Student: An arginine juts from a helical stretch of Bacteroidales ZapA, a cell division protein, near lysines and nonpolar side chains. What does an antibody Fv need to bind there?

The target is: MNDKLKINLIIAGSSHTLFIKPEEEELIRKAAKLIEIKLANYTGRLGADKTKTQQDFLSMTALELSYAYLKMKESRDVDMLAQSIKELDEDLGGYLKND

The starting Fv is: VH: QVQLQQSGAELVRAGSSVKMSCKASGYTFTDYDMNWVKQRPGQGLEWIGYIDPGSGDTSYNEKFKGKTTLTVDRSSSTAYMQLRSLTSEDAAVYFCARGPPRVFVWSTSRFPSWGQGTTLTVSS VL: DIQMTQTTSSLSASLGDRVTISCRASQDVFYDLNWYQQKPDGTVKLLIYYAIFLHSGVPSRFSGSGSGTDYSLTISNLEHEDIATYFCQQNLSLSPTFGGGTKLEIK

Co-folded model of the target and the binder:
Amino acid sequence: MNDKLKINLIIAGSSHTLFIKPEEEELIRKAAKLIEIKLANYTGRLGADKTKTQQDFLSMTALELSYAYLKMKESRDVDMLAQSIKELDEDLGGYLKND
Amino acid sequence: QVQLQQSGAELVRAGSSVKMSCKASGYTFTDYDMNWVKQRPGQGLEWIGYIDPGSGDTSYNEKFKGKTTLTVDRSSSTAYMQLRSLTSEDAAVYFCARGPPRVFVWSTSRFPSWGQGTTLTVSS
Amino acid sequence: DIQMTQTTSSLSASLGDRVTISCRASQDVFYDLNWYQQKPDGTVKLLIYYAIFLHSGVPSRFSGSGSGTDYSLTISNLEHEDIATYFCQQNLSLSPTFGGGTKLEIK
């Protein structure tokens, strides 16, 4: 585990220990922050509904972020297809191929 | 087709109150929050708050608490905004705007549909 | 609150031009940013949501880009009907905030 950094994240009140590449720490902390923001939004908007729990809000958070990921991936796939149709210089290839 | 029809321009004396309306059509009124937005002349847009037409629950920008009361009449699909204790700083154009679905507030636009605006002029 | 800044308050361009309007957030908004068009008569329309997606019925000459704190709206092949003020709006928090607007004029 050379070059690994040990960090602790608090997500939804739970502590999580991760061993990460140092260059990824900023992105991983941003991801945790985004989860907390969406969880707080669902709790603030729907928290009065007594039939809803924190697990429901975490599920809604996960669904939202997964949907956003898939929608953005779909957009990139269309862009890559359009590029392939052009029959253009291979130097332009690979803009999105390493996702 | 979603339409938000706002009440006409108002000229109101400083210190008094005004109540303006926003009639919704083309969608299920209780499925979406109704938002209100202020625009002073030559200035940007300020979010005032929203009301859930189903429950009557409201959420206000802290800046507008005490100034503003949001209500609905579900039978007429109409949202109302009351402003109290009017001053010259309340003179503005006020928009209603349909908010996101109550259950799923992700990635959808925040304000896909806007009313035409109600101009408020405050006299002394 | 998340502050949204549009440093260019006014912009002049010619018909057919490509223009770019910038927006900066006081913190990362994770693509949760919208663009609106306000016509001279005061009517407001949604153009772009989630930084890059066109709202239904919006011409394809409009596009959005950016990430983190810096986002842009681009209008290609400028038309007369594009005379308007353009606002960005962060949609990340329950208290949405708007940029100050960029007024676009055709010379």

Tutor: All structures and binding effects here are computed, not measured, and may be mistaken. H: and L: mark the antibody's heavy and light chains, and target residues have no prefix, so that arginine is R45. Numbering is sequential along each chain. Each mutant is built from and compared with the reference, the best design so far.

Student: H:V105 grazes Y42 and R45, while L:D32 forms a salt bridge with K38 but lies near the like-charged E64. What do H:V105F and L:D32N do?

Tutor: They are expected to hurt greatly, and no reliable pose emerges. Added bulk or the missing negative charge could be responsible.

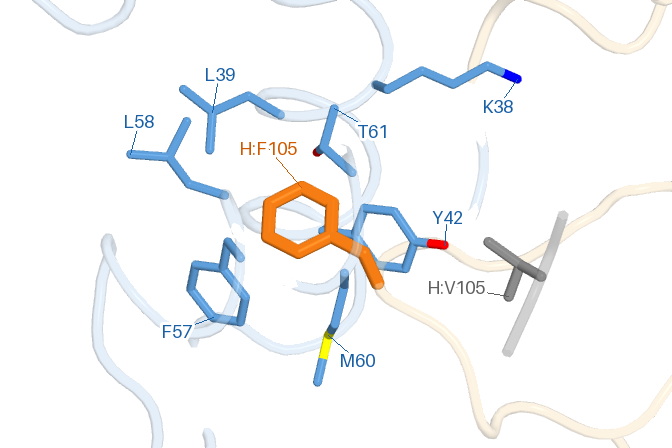
H:V105F is overlaid on the earlier pose near Y42, F57 and M60, with the old side chain gray, the new one orange and target residues blue. These views use one predicted model apiece and draw its polar contacts as dashes; the text follows the consensus of the predictions, so the two can differ.

Student: L:I52 rests on M72, and L:L94 on N41 and G44. How about L:I52R with L:L94K?

Tutor: Predicted binding hardly changes, so the reference stays. L:R52 keeps M72, hydrogen-bonds to S75 and pairs with D79, while L:K94 trades packing for a backbone hydrogen bond to N41. The new polar contacts may only repay the cost of shedding water.

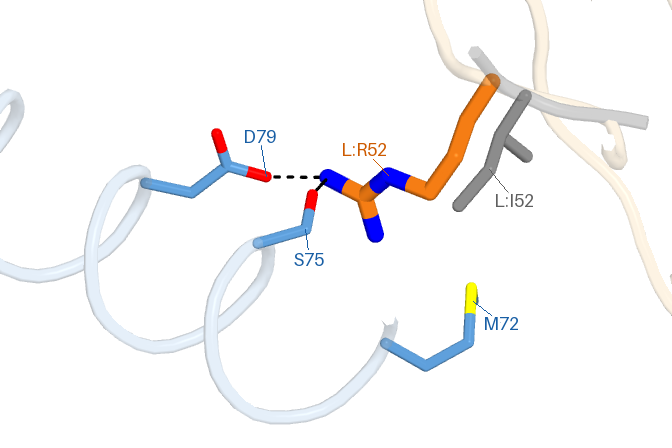
L:I52R is shown with M72, S75 and D79.

Student: H:Y50 lies against R45, and the framework residue L:Y49 brushes K71. What about H:Y50D and L:Y49R?

Tutor: The pair is predicted to be tolerated, with no gain to keep. H:D50 scarcely reaches R45, and L:R49 makes no lasting contact. Aspartate may be too short for a salt bridge here.

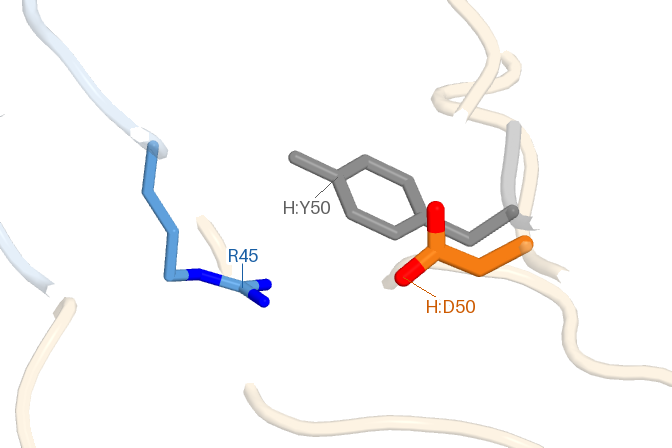
H:Y50D is shown with R45.

Student: And H:F104Y with L:Y50L? H:F104 has no steady partner, while L:Y50 covers A68 and M72.

Tutor: Predicted binding is about level, and the reference stands. H:Y104 stays unengaged, and L:L50 keeps only M72. New packing of L:Y49 on K71 and L:F53 on S75 may compensate.

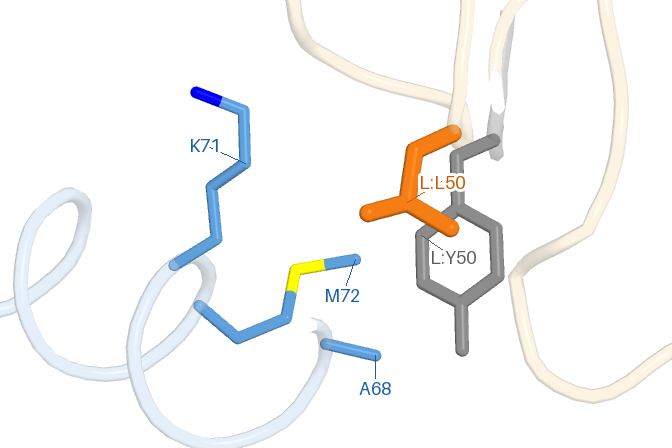
L:Y50L is shown with A68, K71 and M72.

Student: H:D57 makes no lasting contact, and H:V105, in CDR-H3, skims Y42 and R45. What comes of H:D57S and H:V105L?

Tutor: Predicted binding is stronger, and this becomes the reference. H:S57 remains free and H:L105 only grazes E64, although L:Q27 gains a hydrogen bond to K33 and L:F53 meets S75. The mutated residues' own contacts don't explain the gain.

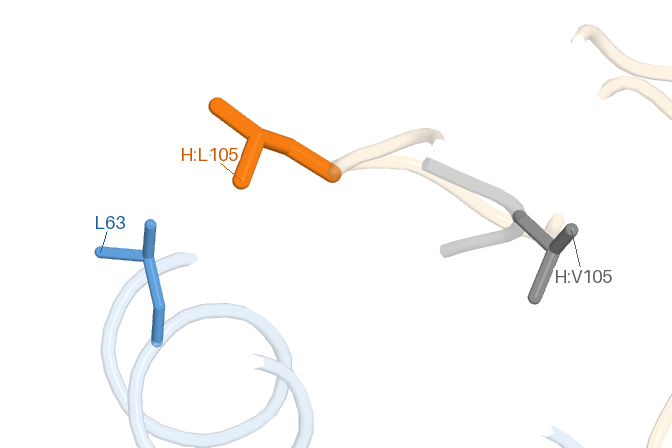
H:V105L is shown near L63, with the old binder overlaid on the new pose.

Student: In CDR-L3, L:L92 presses on I37 and has a backbone hydrogen bond to N41. H:S107 has no stable contact. What about H:S107G and L:L92M?

Tutor: These are predicted to be very damaging. L:M92 keeps both contacts and adds L34, but L:F53 leaves S75 and L:L94 leaves G44. Glycine may loosen CDR-H3, or methionine may shift the light chain.

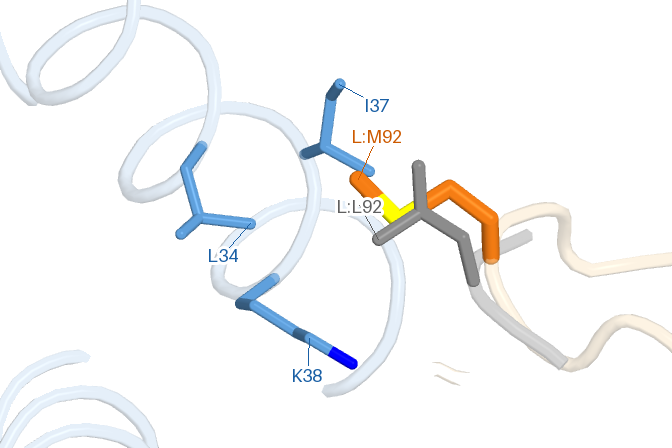
L:L92M is shown with L34, I37 and K38.

Student: Suppose L:Y50K and L:L92N replace the ring on A68 and M72 and the leucine on I37?

Tutor: Predicted binding is far weaker, without a dependable pose. Polar side chains probably suit these nonpolar patches poorly.

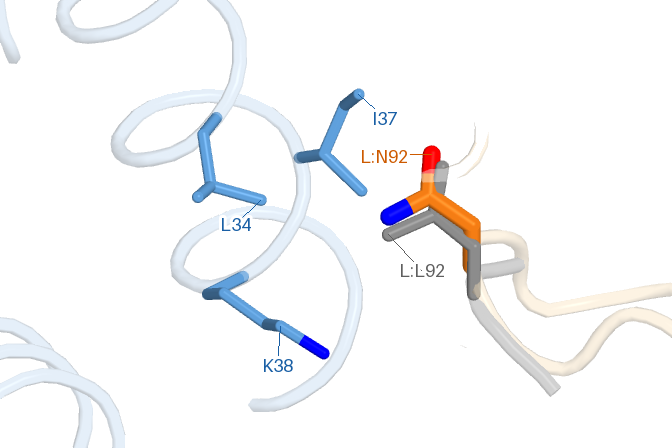
L:L92N is shown with L34, I37 and K38.

Student: L:F30, in CDR-L1, lies across K30 and L34. What if L:F30Y accompanies L:L92V at the I37 contact?

Tutor: That is expected to hurt badly. L:Y30 adds I37, but L:V92 retains only the backbone bond to N41, and L:Q27 loses K33. Valine may be too short to stand in for leucine, though neither mutation is isolated.

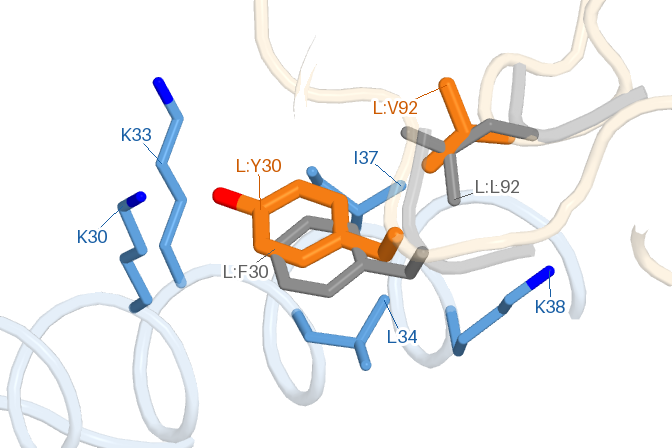
L:F30Y and L:L92V are shown with K30, K33, L34, I37 and K38.

Student: In this reference H:Y50 just brushes R45, and H:S107 lacks a steady partner. How do H:Y50R and H:S107R fare?

Tutor: Predicted binding is much weaker. The pose changes, leaving H:R50 unengaged and H:R107 grazing R45. Extra positive charge near that arginine is plausibly repelled.

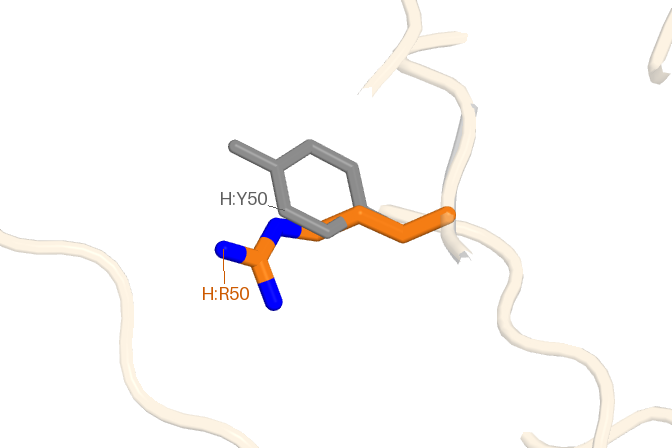
H:Y50R is shown with the old binder overlaid on the new pose.

Student: H:D33 forms a salt bridge with R45, and L:F30 covers K30 and L34. What do H:D33W and L:F30V do?

Tutor: Together they are predicted to be highly damaging, and the pose is uncertain. Removing R45's charge partner while shrinking the group over L34 could undermine both chains' hold.

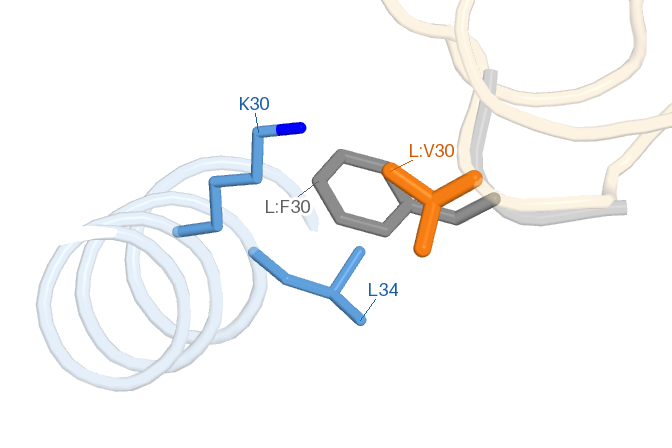
L:F30V is shown with K30 and L34.

Student: And H:D33E with L:D32N, at the aspartates paired with R45 and K38 respectively?

Tutor: This mutant is expected to hurt. In an altered pose, H:E33 loses R45, while L:N32 meets N41 and hydrogen-bonds to R45. The bridge may depend on length as well as charge, but L:D32N could also drive the shift.

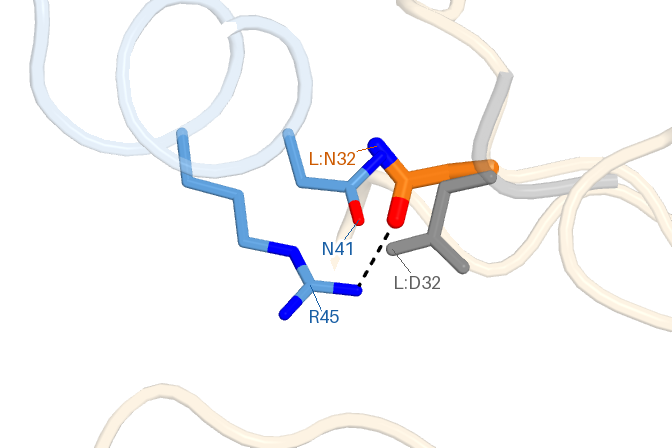
L:D32N is shown with N41 and R45, with the old binder overlaid on the new pose.

Student: H:V103 has no regular contact, and L:S93 skims N41. What about H:V103I and L:S93L?

Tutor: They are predicted to be advantageous, and both join the reference. H:I103 stays free, while L:L93 lightly touches I37 and N41. Extra nonpolar cover might contribute, but such faint contacts explain little.

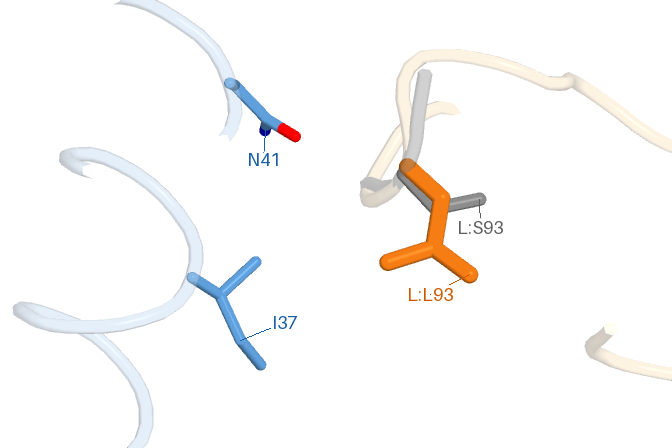
L:S93L is shown with I37 and N41.

Student: L:D32 still pairs with K38 close to E64, and H:P112 has no steady contact. What follows from H:P112E and L:D32Y?

Tutor: They are expected to help and are carried forward. L:Y32 lies against K38 and hydrogen-bonds to E64, which H:S107 releases. H:Y50 gains packing and a hydrogen bond with R45, and H:W106 reaches K71. Tyrosine plausibly replaces repulsion with a hydrogen bond, though H:E112 might contribute without touching the target.

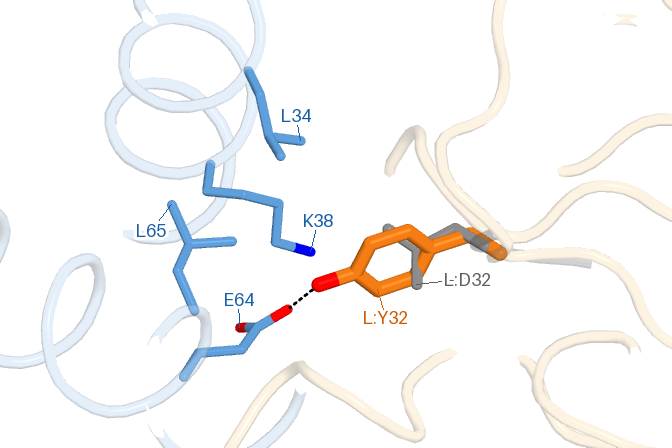
L:D32Y is shown with L34, K38, E64 and L65.

Student: With L:F30 on K30 and L34, and L:Y31 on M72, what happens with L:F30K and L:Y31V?

Tutor: Predicted binding is far weaker, and no pose is trustworthy. Losing both rings probably costs packing, and lysine would bring like charge toward K30.

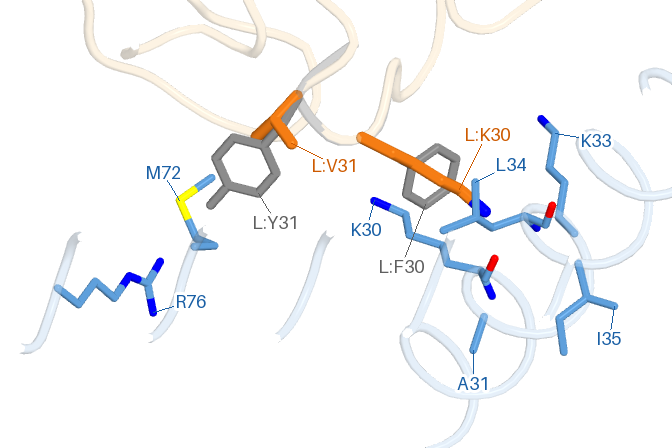
L:F30K and L:Y31V are overlaid on the earlier pose near K30, L34 and M72.

Student: H:F104 now nestles against L63, E64 and Y67, while L:Y32 engages K38 and E64. How about H:F104N with L:Y32F?

Tutor: The combination is predicted to be damaging. H:N104 disengages, and L:F32 keeps K38 but lacks the hydroxyl for E64. Either loss could matter.

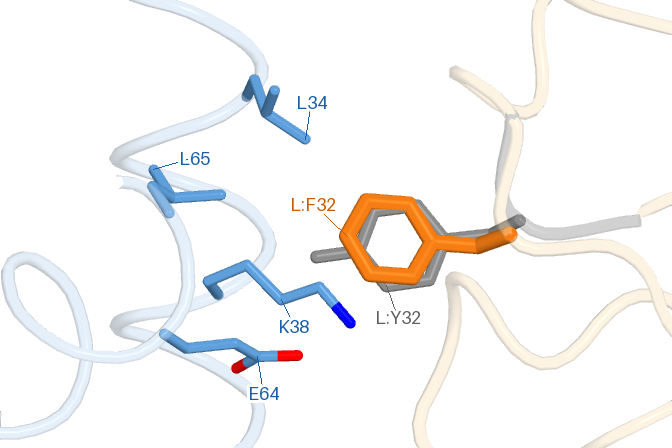
L:Y32F is shown with L34, K38, E64 and L65.

Student: H:Y50 both leans on R45 and hydrogen-bonds to it, and L:Y49 grazes K71. What of H:Y50F and L:Y49H?

Tutor: They are predicted to be tolerated, leaving the reference unchanged. H:F50 still lies against R45, and L:H49 has no steady contact. This hydroxyl appears dispensable.

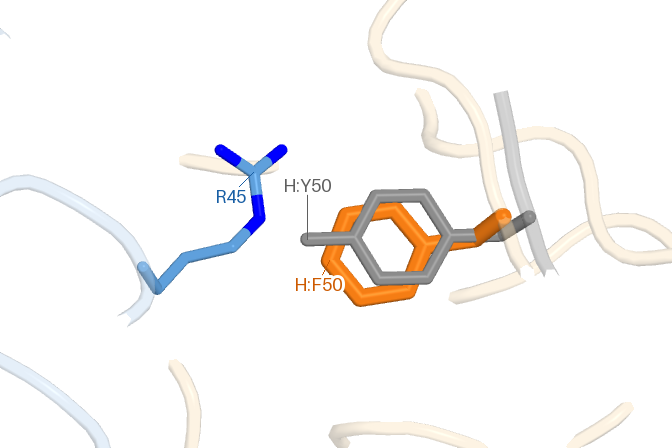
H:Y50F is shown with R45.

Student: H:W106 spans E64, Y67 and K71, with a backbone hydrogen bond to E64. What if H:W106R comes with L:F30L, at the K30 and L34 contact?

Tutor: It is expected to hurt severely. H:R106 makes only a backbone hydrogen bond to R45, and L:L30 retains just L34. Broad rings probably cover these helical surfaces better.

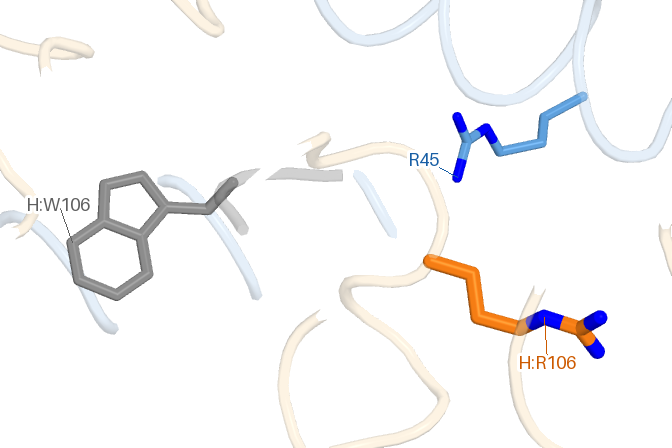
H:W106R is shown with R45, with the old binder overlaid on the new pose.

Student: Which design is best overall?

Tutor: The one carrying H:D57S, H:V103I, H:V105L, H:P112E, L:D32Y and L:S93L. Its predicted binding is far stronger than the starting design's, with a confidently modelled interface.

Its sequence is: VH: QVQLQQSGAELVRAGSSVKMSCKASGYTFTDYDMNWVKQRPGQGLEWIGYIDPGSGSTSYNEKFKGKTTLTVDRSSSTAYMQLRSLTSEDAAVYFCARGPPRIFLWSTSRFESWGQGTTLTVSS VL: DIQMTQTTSSLSASLGDRVTISCRASQDVFYYLNWYQQKPDGTVKLLIYYAIFLHSGVPSRFSGSGSGTDYSLTISNLEHEDIATYFCQQNLLLSPTFGGGTKLEIK

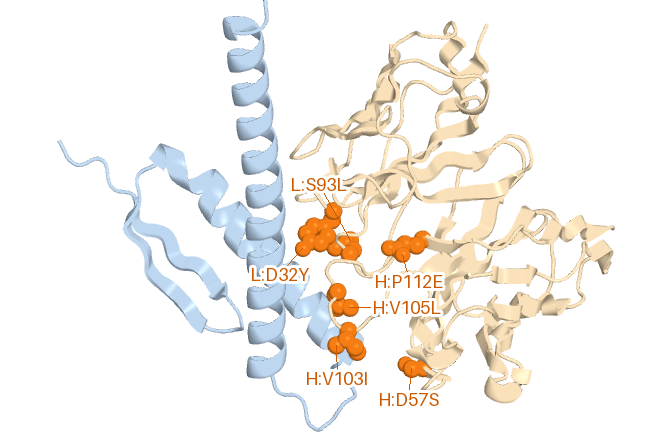
The whole final complex is shown with the target pale blue, the binder pale orange and side chains that differ from the start as orange spheres.

Student: So what does this target want from a binder?

Tutor: The predictions favor surrounding R45 with the acidic H:D33 and with H:L105, which ends up against N41 and Y42 too. H:Y50 sits there as well, but phenylalanine or aspartate is tolerated. They favor aromatic rings elsewhere: H:F104 and H:W106 around E64 and Y67, L:F30 on K30 and L34, L:Y31 on M72, and L:Y32 against K38 with its hydroxyl offered to E64. At I37, they favor keeping L:L92.

They argue against added positive charge near R45 or K30, and against polar residues on the nonpolar patches. Even conservative replacements of L:F30 or L:L92 appear only in mutants with far weaker predicted binding. Because the mutations come in pairs, each single-position preference remains an inference.